# Changing a minibinder against a DUF2059 domain protein

The target is a DUF2059 domain-containing protein from Rhodanobacteraceae.

Target sequence: MRLRTIGFLALLLTTSPIFAADAPPSDASVHELLQVMQAHKLVDSMMGQVKGMMQKSEQQSLAGSSVDAAEQKILDQQDSEVYEVMRQALSWESLEPVYIDMYKKSFSQKEVNDMVAFYKSPSGQAVVVKMPLLMQQGMQIMQKKIAVLMPDMQKIAQETTSKLAAYKASKDKAPAPSTNTSGKSDG

Starting binder sequence: ERERERERERERERLLANPQLFAFTLVSGYQHLARLGASPAAFRAYIENLLKGYSPEEAIERALRAA

Predicted complex (target, then binder):
């Protein structure tokens, strides 16, 4: 019966391409994407920043204080214990399922496939390695440009302070509402 | 219920996509819990609550109740 053959071909054609395009990404495909992106580097960067912030906070807390060797050892032990709690809770093994869930809810299967292909390419790997460095360099350039503007910004702030002082002086000379903000000058 | 779950998913996504924000939120929460004399177990519960998408304030509250 020729009608049976036509029916099977039509069913295969209608299900294969449309279903694949609309399907949410598989866990395995998102796992591969995260591997080729080297997504664990986000976690490594975060943990490095935690360590730096803890060290900076301790140095600021101890500024002007005399800390002996026994006190330093207690502080070092506390830092190590806290860091270890974070490291265990925020391991890539612990975070990867959360990232997989996030990507599955944000991207289609086609988008994940296209990203995997891109990040496997030489250009994709160049982005993975080089983009963080370019972002850091861009921030440094911006900081330098802001520093060049700092005299102008300081002049604007000084002129604003002078205008506010002059306004407050003229307001005190006239019968003014009770809006004196003497408590705000201590900041 | 379902709207609250989606809100938590979005908060989790914001945190996980930004290493600087994540690090600041972890250290700030640790310092807050330490000032309250909370245990290391409370800090671990705090981290777990952040990963569920609770705000830092709610994550601290839940960590203190569980500890």
């Amino acid at each position: 019966m020729r009608l049976r053959t036509i029916g099977f071909l039509a069913l295969l054609l209608t299900t294969s391409p449309i279903f694949a395009a609309d399907a949410p990404p598989s866990d395995a495909s998102v796992h591969e994407l995260l591997q080729v992106m080297q997504a664990h580097k986000l976690v490594d960067s975060m943990m490095g920043q935690v360590k730096g912030m803890m060290q900076k906070s301790e140095q600021q807390s101890l500024a002007g204080s005399s800390v002996d060797a026994a006190e330093q050892k207690i502080l070092d032990q506390q830092d190590s214990e806290v860091y270890e709690v974070m490291r265990q809770a925020l391991s890539w093994e612990s975070l990867e399922p959360v990232y997989i869930d996030m990507y599955k809810k944000s991207f289609s299967q086609k988008e994940v496939n296209d990203m995997v292909a891109f990040y496997k390419s030489p250009s994709g790997q160049a982005v993975v390695v080089k983009m963080p460095l370019l972002m850091q360099q861009g921030m440094q350039i911006m900081q330098k440009k802001i520093a060049v503007l700092m005299p102008d910004m300081q002049k604007i702030a000084q002129e604003t302070t002078s205008k506010l002082a002059a306004y407050k002086a003229s307001k005190d000379k006239a019968p003014a509402p009770s809006t004196n903000t003497s408590g705000k000058s201590d900041g | 219920e379902r709207e609250r779950e989606r809100e938590r998913e979005r908060e989790r996504e914001r945190l996980l996509a930004n290493p600087q924000l994540f690090a600041f939120t972890l250290v700030s929460g640790y310092q807050h819990l330490a000032r309250l004399g909370a245990s290391p177990a409370a800090f671990r519960a705090y981290i777990e609550n952040l990963l569920k998408g609770y705000s830092p304030e709610e994550a601290i509250e839940r960590a203190l109740r569980a500890a």

All structures and binding outcomes described here are computed predictions, not measurements.

## Step 1: Pro40 to Tyr

Changing Pro40 to Tyr in the binder's third helix leaves predicted binding about the same. The proline only grazes the target's Val85, whereas the tyrosine hydrogen bonds to the target's Glu81 and lies against Glu81, Val82 and Val85. The extra contact brings no clear gain, so the starting design remains the running best.

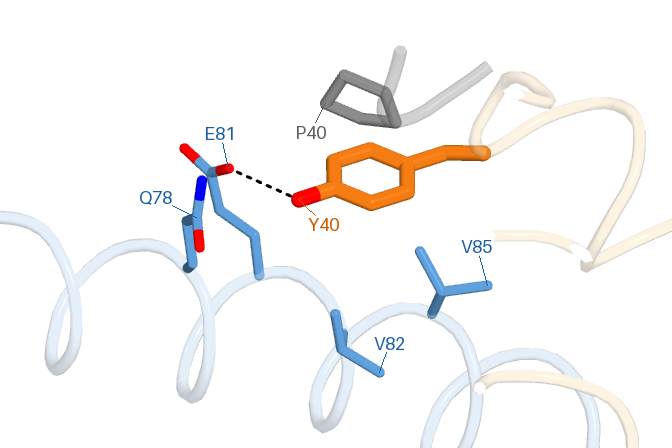
Pro40 to Tyr near the target's Gln78, Glu81, Val82 and Val85, with the old side chain gray, the new one orange and target residues blue. These views use one predicted model apiece and draw its polar contacts as dashes; the text counts only contacts that most of the models share.

## Step 2: Leu26 to Val

With Leu26 changed to Val in the second helix, the binder is predicted to bind worse. The leucine rests against the target's Met46, Val50 and Leu90, and the variant has no reliable modelled pose. Valine is also hydrophobic, but it is shorter and less suited to a helix, so it may fail to fill this greasy patch. Leu26 stays.

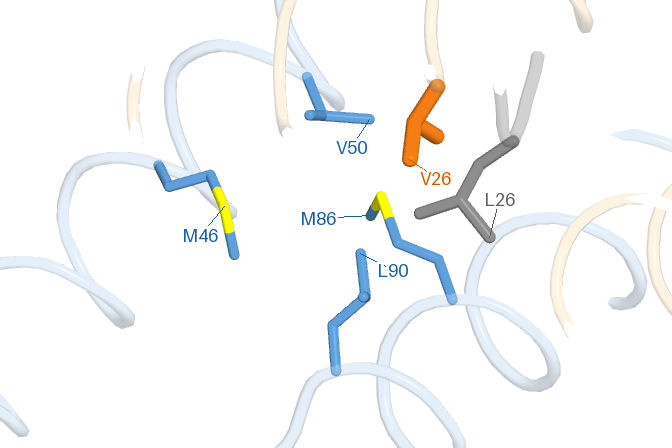
Leu26 to Val beside the target's Met46, Val50, Met86 and Leu90.

## Step 3: Ala23 to Gln and Tyr30 to Ile

Ala23 to Gln and Tyr30 to Ile, both in the second helix, come out far behind in the prediction. The alanine sits against the target's Gln49, Val50 and Met53, while the tyrosine hydrogen bonds to the target's Gln78 and touches Val82. The variant cannot be placed with confidence. Glutamine may crowd a snug site, and isoleucine cannot make the tyrosine's hydrogen bond, but their effects cannot be separated. Neither is kept.

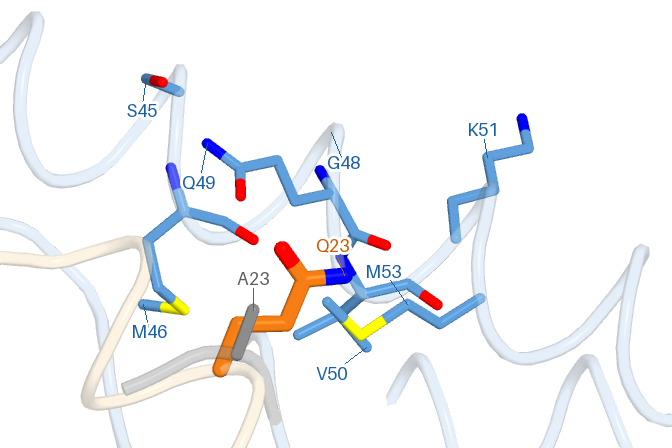
Ala23 to Gln, laid onto the earlier design's pose, near the target's Met46, Gln49, Val50 and Met53.

## Step 4: Ala23 to Leu and Phe24 to Ala

Predicted binding is weaker when Ala23 becomes Leu and Phe24 becomes Ala in the second helix. Leu23 keeps contact with the target's Gln49 but not with Val50 or Met53. Ala24 loses the phenylalanine's contact with the target's Met53, and the binder's Val27 parts from the target's Val50. Hydrophobic packing thins along this helix, which plausibly explains the result, though either change could be responsible. Both are dropped.

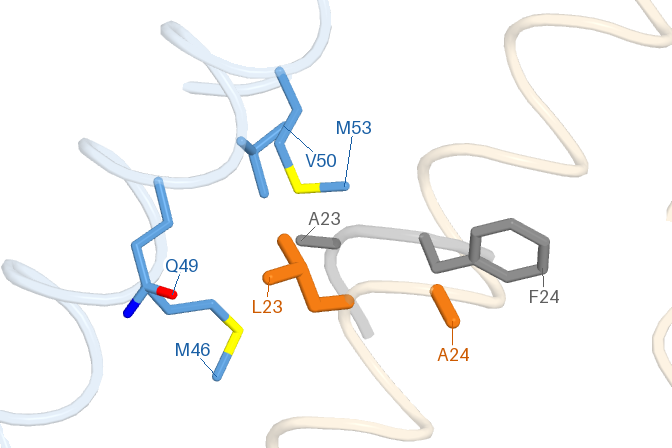
Ala23 to Leu and Phe24 to Ala, with the target's Met46, Gln49, Val50 and Met53.

## Step 5: Phe43 to Leu and Arg44 to Met

In the third helix, the combination of Phe43 to Leu and Arg44 to Met is expected to hurt greatly. The phenylalanine covers the target's Val82, Val85 and Met86, and the arginine leans on the target's Ala89. No dependable pose emerges for the variant. Losing the broad ring could leave a gap, and losing the charge could also matter. The running best is unchanged.

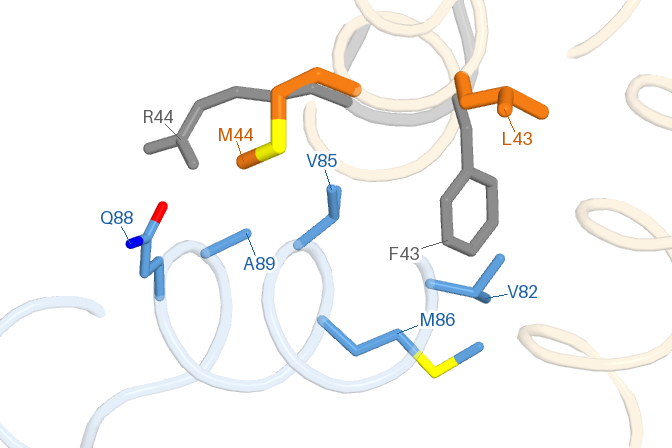
Phe43 to Leu and Arg44 to Met, laid onto the earlier design's pose, near the target's Val82, Val85, Met86, Gln88 and Ala89.

## Step 6: Glu13 to Ala

Changing Glu13 to Ala in the first helix gives a binder that is predicted to bind more tightly. Both side chains touch the target's Met102, so the partner is the same. The likely difference is chemical: a carboxylate is costly to shield from water beside a methionine, whereas a methyl group suits that surface and favors a helix. This variant becomes the running best.

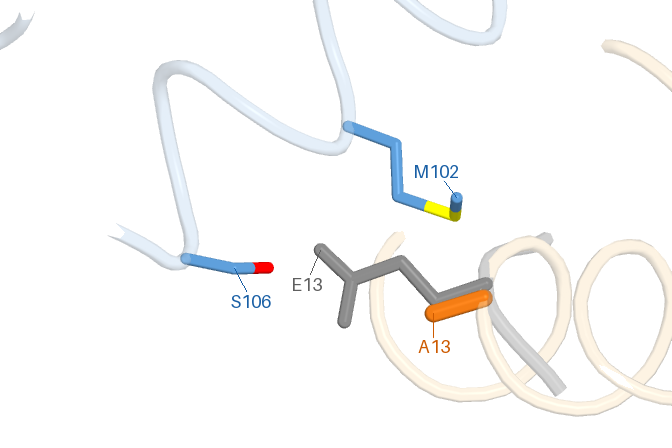
Glu13 to Ala beside the target's Met102 and Ser106.

## Step 7: Leu51 to Gln

Leu51 to Gln, in the third helix, makes predicted binding much weaker. The leucine nestles against the target's Leu90 and Leu95, and with glutamine the binder's placement becomes uncertain. Those leucine side chains offer an amide no hydrogen bond partners, so a polar residue probably fits poorly here. Leu51 is retained.

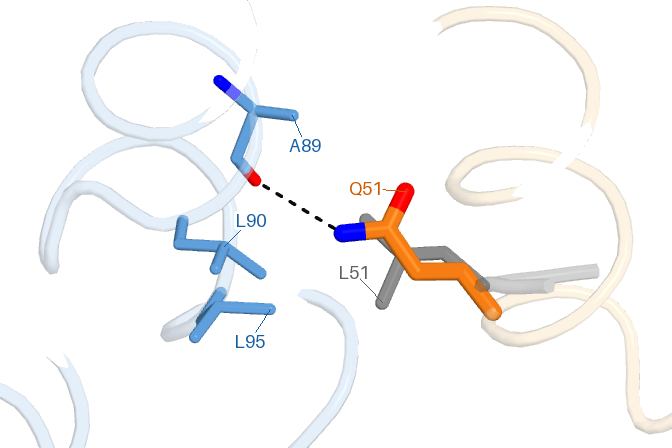
Leu51 to Gln near the target's Ala89, Leu90 and Leu95.

## Step 8: Tyr30 to Arg and Ala34 to Glu

The variant carrying Tyr30 to Arg and Ala34 to Glu in the second helix is predicted to bind more weakly. Arg30 still touches the target's Val82 but lacks the tyrosine's hydrogen bond to Gln78. Glu34 now bonds to the target's Gln78, where the alanine made no lasting contact. Replacing that bond may not make up for trading a ring for a charge beside valine, although the new glutamate could carry its own cost. Neither change is kept.

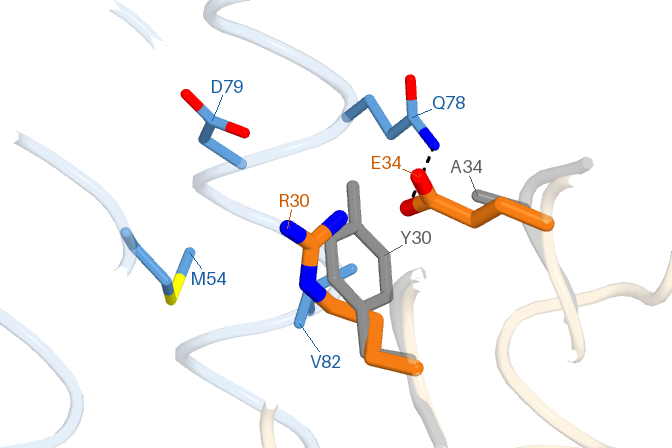
Tyr30 to Arg and Ala34 to Glu, with the target's Met54, Gln78, Asp79 and Val82.

## Step 9: Arg12 to Asn and Pro19 to Ile

Arg12 to Asn in the first helix, with Pro19 to Ile in the second, is predicted to bind far worse. The arginine lies on the target's Val98 and forms a salt bridge with Asp101, despite the like charge of nearby Lys105. The proline touches the target's Leu42 and Met46. The variant finds no convincing pose. Asparagine cannot form the salt bridge, and proline may help start the second helix, so either loss could matter. Both original residues stay.

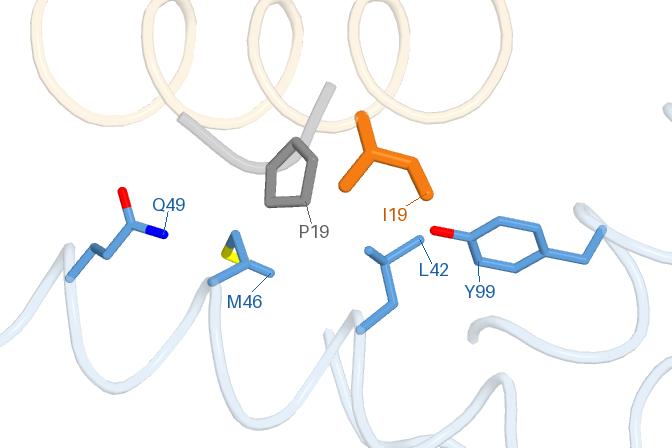
Pro19 to Ile, laid onto the earlier design's pose, near the target's Leu42, Met46, Gln49 and Tyr99.

## Step 10: Phe24 to Val and Val27 to Phe

Phe24 to Val and Val27 to Phe, both in the second helix, come out ahead in the prediction. In the running best, Phe24 only brushes the target's Met53, and valine does the same. Val27 meets the target's Val50, Met53 and Met54, while Phe27 meets Met53, Met54 and Ser57.

Nearby contacts shift too. The binder's Tyr30 gains the target's Met54, Pro19 leaves the target's Leu42 and Met46, and Ala23 leaves the target's Gln49. Flexible methionines pack well around aromatic rings, which may explain the gain, but neither change is tested alone. Both enter the running best.

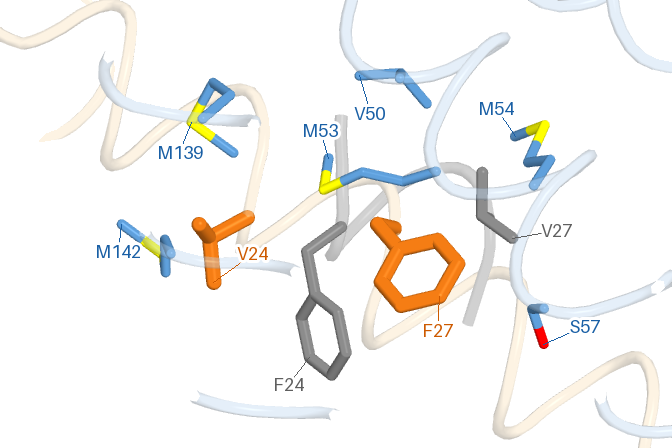
Phe24 to Val and Val27 to Phe, with target residues including Val50, Met53, Met54 and Ser57.

## Step 11: Tyr30 to Phe

Changing Tyr30 to Phe in the second helix is expected to hurt badly. The tyrosine now lies against the target's Met54 and Val82. With phenylalanine the binder adopts a different pose, and the ring meets the target's Met46, Val50, Met53 and Met86. The hydroxyl may help set the orientation, but it has no hydrogen bond to the target in the running best, so the contacts do not fully explain the result. Tyr30 stays.

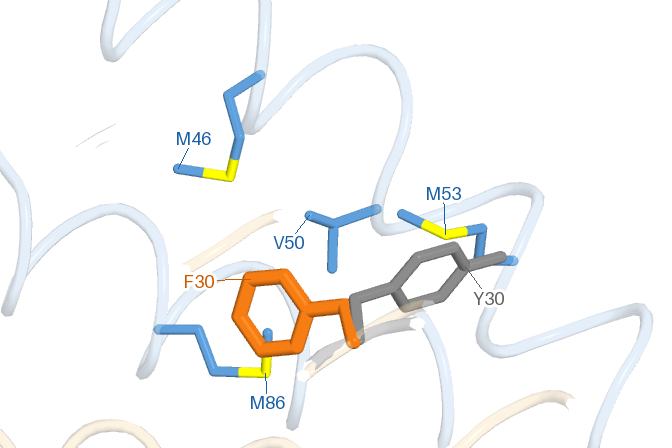
Tyr30 to Phe, with the old binder laid onto the new pose, near the target's Met46, Val50, Met53 and Met86.

## Step 12: Ala23 to Tyr

Predicted binding is far weaker with Ala23 changed to Tyr in the second helix. The alanine touches the target's Met46, and the tyrosine adds Gln49, Val50 and Met53. The binder's Pro19 and Pro40 pick up the target's Leu42 and Val82 respectively, but the binder's Leu26 loses the target's Met46. The bulky ring may wedge the helix out of its best fit, in keeping with the larger residues at this position in steps 3 and 4. Ala23 is retained.

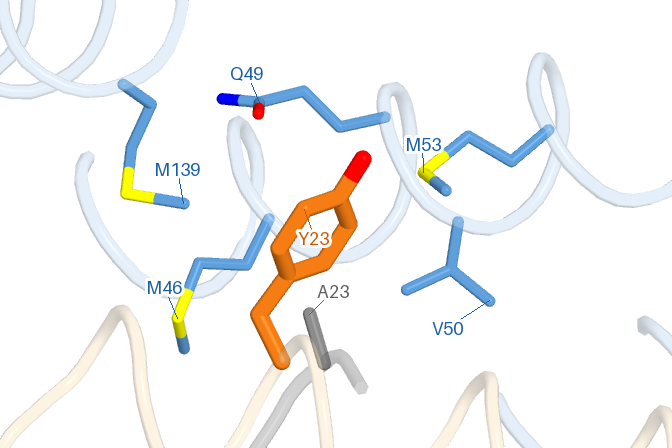
Ala23 to Tyr among the target's Met46, Gln49, Val50, Met53 and Met139.

## Step 13: Phe43 to Asn

With Phe43 changed to Asn in the third helix, the design falls far behind in the prediction. The ring presses against the target's Met54 and Val82, whereas asparagine only skims Val82 and Val85. The binder's Pro19 regains the target's Leu42 and Met46, and Val24 settles on the target's Met53, but these do not compensate. Together with step 5, this suggests the site needs a large hydrophobic side chain. Phe43 stays.

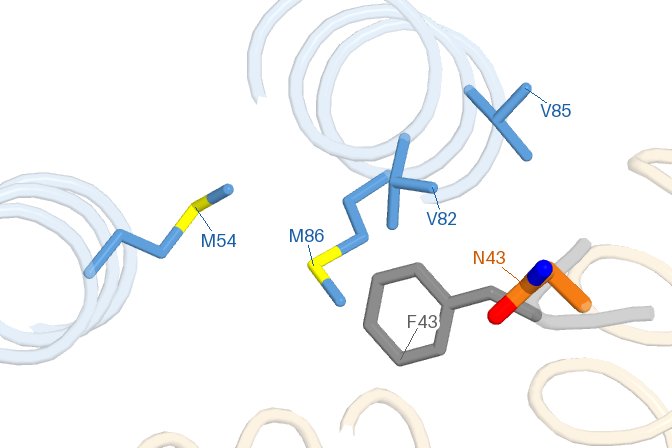
Phe43 to Asn near the target's Met54, Val82, Val85 and Met86.

## Step 14: Arg44 to Ile and Leu51 to Phe

Arg44 to Ile and Leu51 to Phe, both in the third helix, are predicted to bind much worse. The arginine now rests on the target's Val85 and hydrogen bonds to Gln88, while the leucine still meets the target's Leu90 and Leu95. The variant has no trustworthy pose. Isoleucine cannot supply that hydrogen bond, and phenylalanine may be the wrong shape for the leucine's site, but the cause is unresolved. Both changes are dropped.

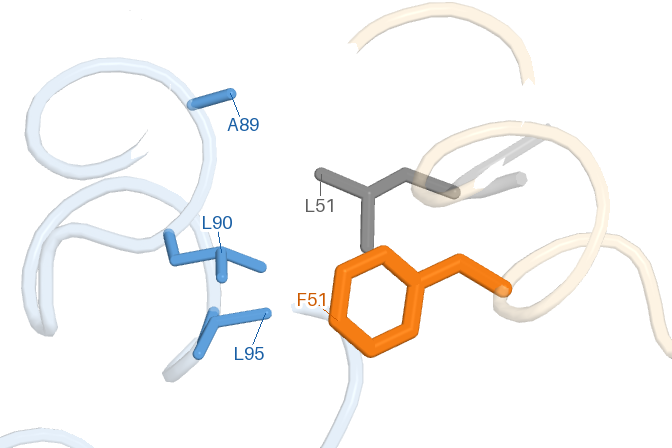
Leu51 to Phe beside the target's Ala89, Leu90 and Leu95.

## Step 15: Ala17 to Leu and Val24 to Met

Ala17 to Leu in the first helix, with Val24 to Met in the second, is expected to help. The alanine hardly reaches the target's Met102, while leucine packs against Met102 and Tyr103. Likewise, the valine just grazes the target's Met53, while methionine lies against Met53 and Met139. Both longer side chains appear to cover hydrophobic surface that was within reach, though their shares of the gain are unknown. Both join the running best.

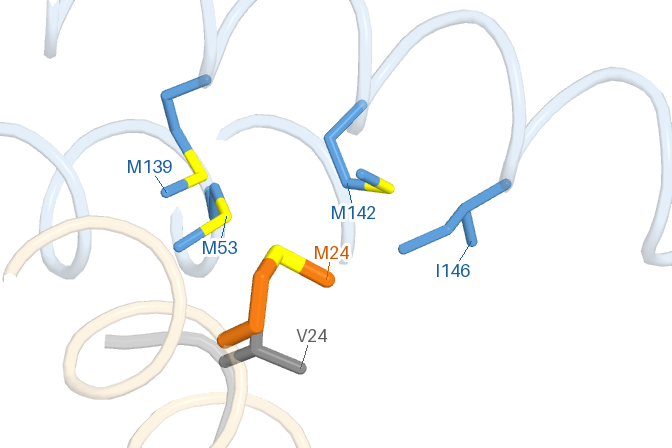
Val24 to Met with the target's Met53, Met139, Met142 and Ile146.

## What this target wants from a binder

The design from step 15 is the best overall. It differs from the start by Glu13 to Ala, Ala17 to Leu, Phe24 to Met and Val27 to Phe, and it is predicted to bind far better, with a confidently modelled interface.

Final binder sequence: ERERERERERERARLLLNPQLFAMTLFSGYQHLARLGASPAAFRAYIENLLKGYSPEEAIERALRAA

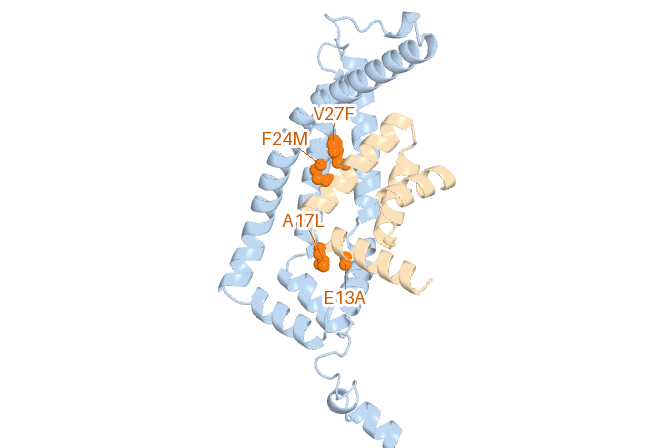
The final complex, with the target pale blue, the binder pale orange and side chains that differ from the start as orange spheres.

The predictions favor a well-fitted hydrophobic surface against the target's methionine-rich helices. Single changes support keeping the binder's Leu26 against the target's Met46, Val50 and Leu90, Tyr30 and Phe43 against the target's Met54 and Val82, and Leu51 against the target's Leu90 and Leu95. They also favor small alanines at binder positions 13 and 23.

Paired changes support long nonpolar side chains at binder positions 17 and 24, reaching the target's Tyr103 and Met139, and an aromatic ring at binder position 27 against the target's Met53 and Met54. The binder's Phe22 and Ile47, and the salt bridges from its Glu9 and Arg12 to the target's Lys105 and Asp101, persist but are never tested alone.

The predictions disfavor polar residues at binder positions 43 and 51, glutamate at 13, bulk at 23, a shorter side chain at 26 and loss of the hydroxyl at 30. Added contact is not enough in itself: tyrosine touches more of the target at both 40 and 23, yet predicted binding is about the same with the first and far weaker with the second.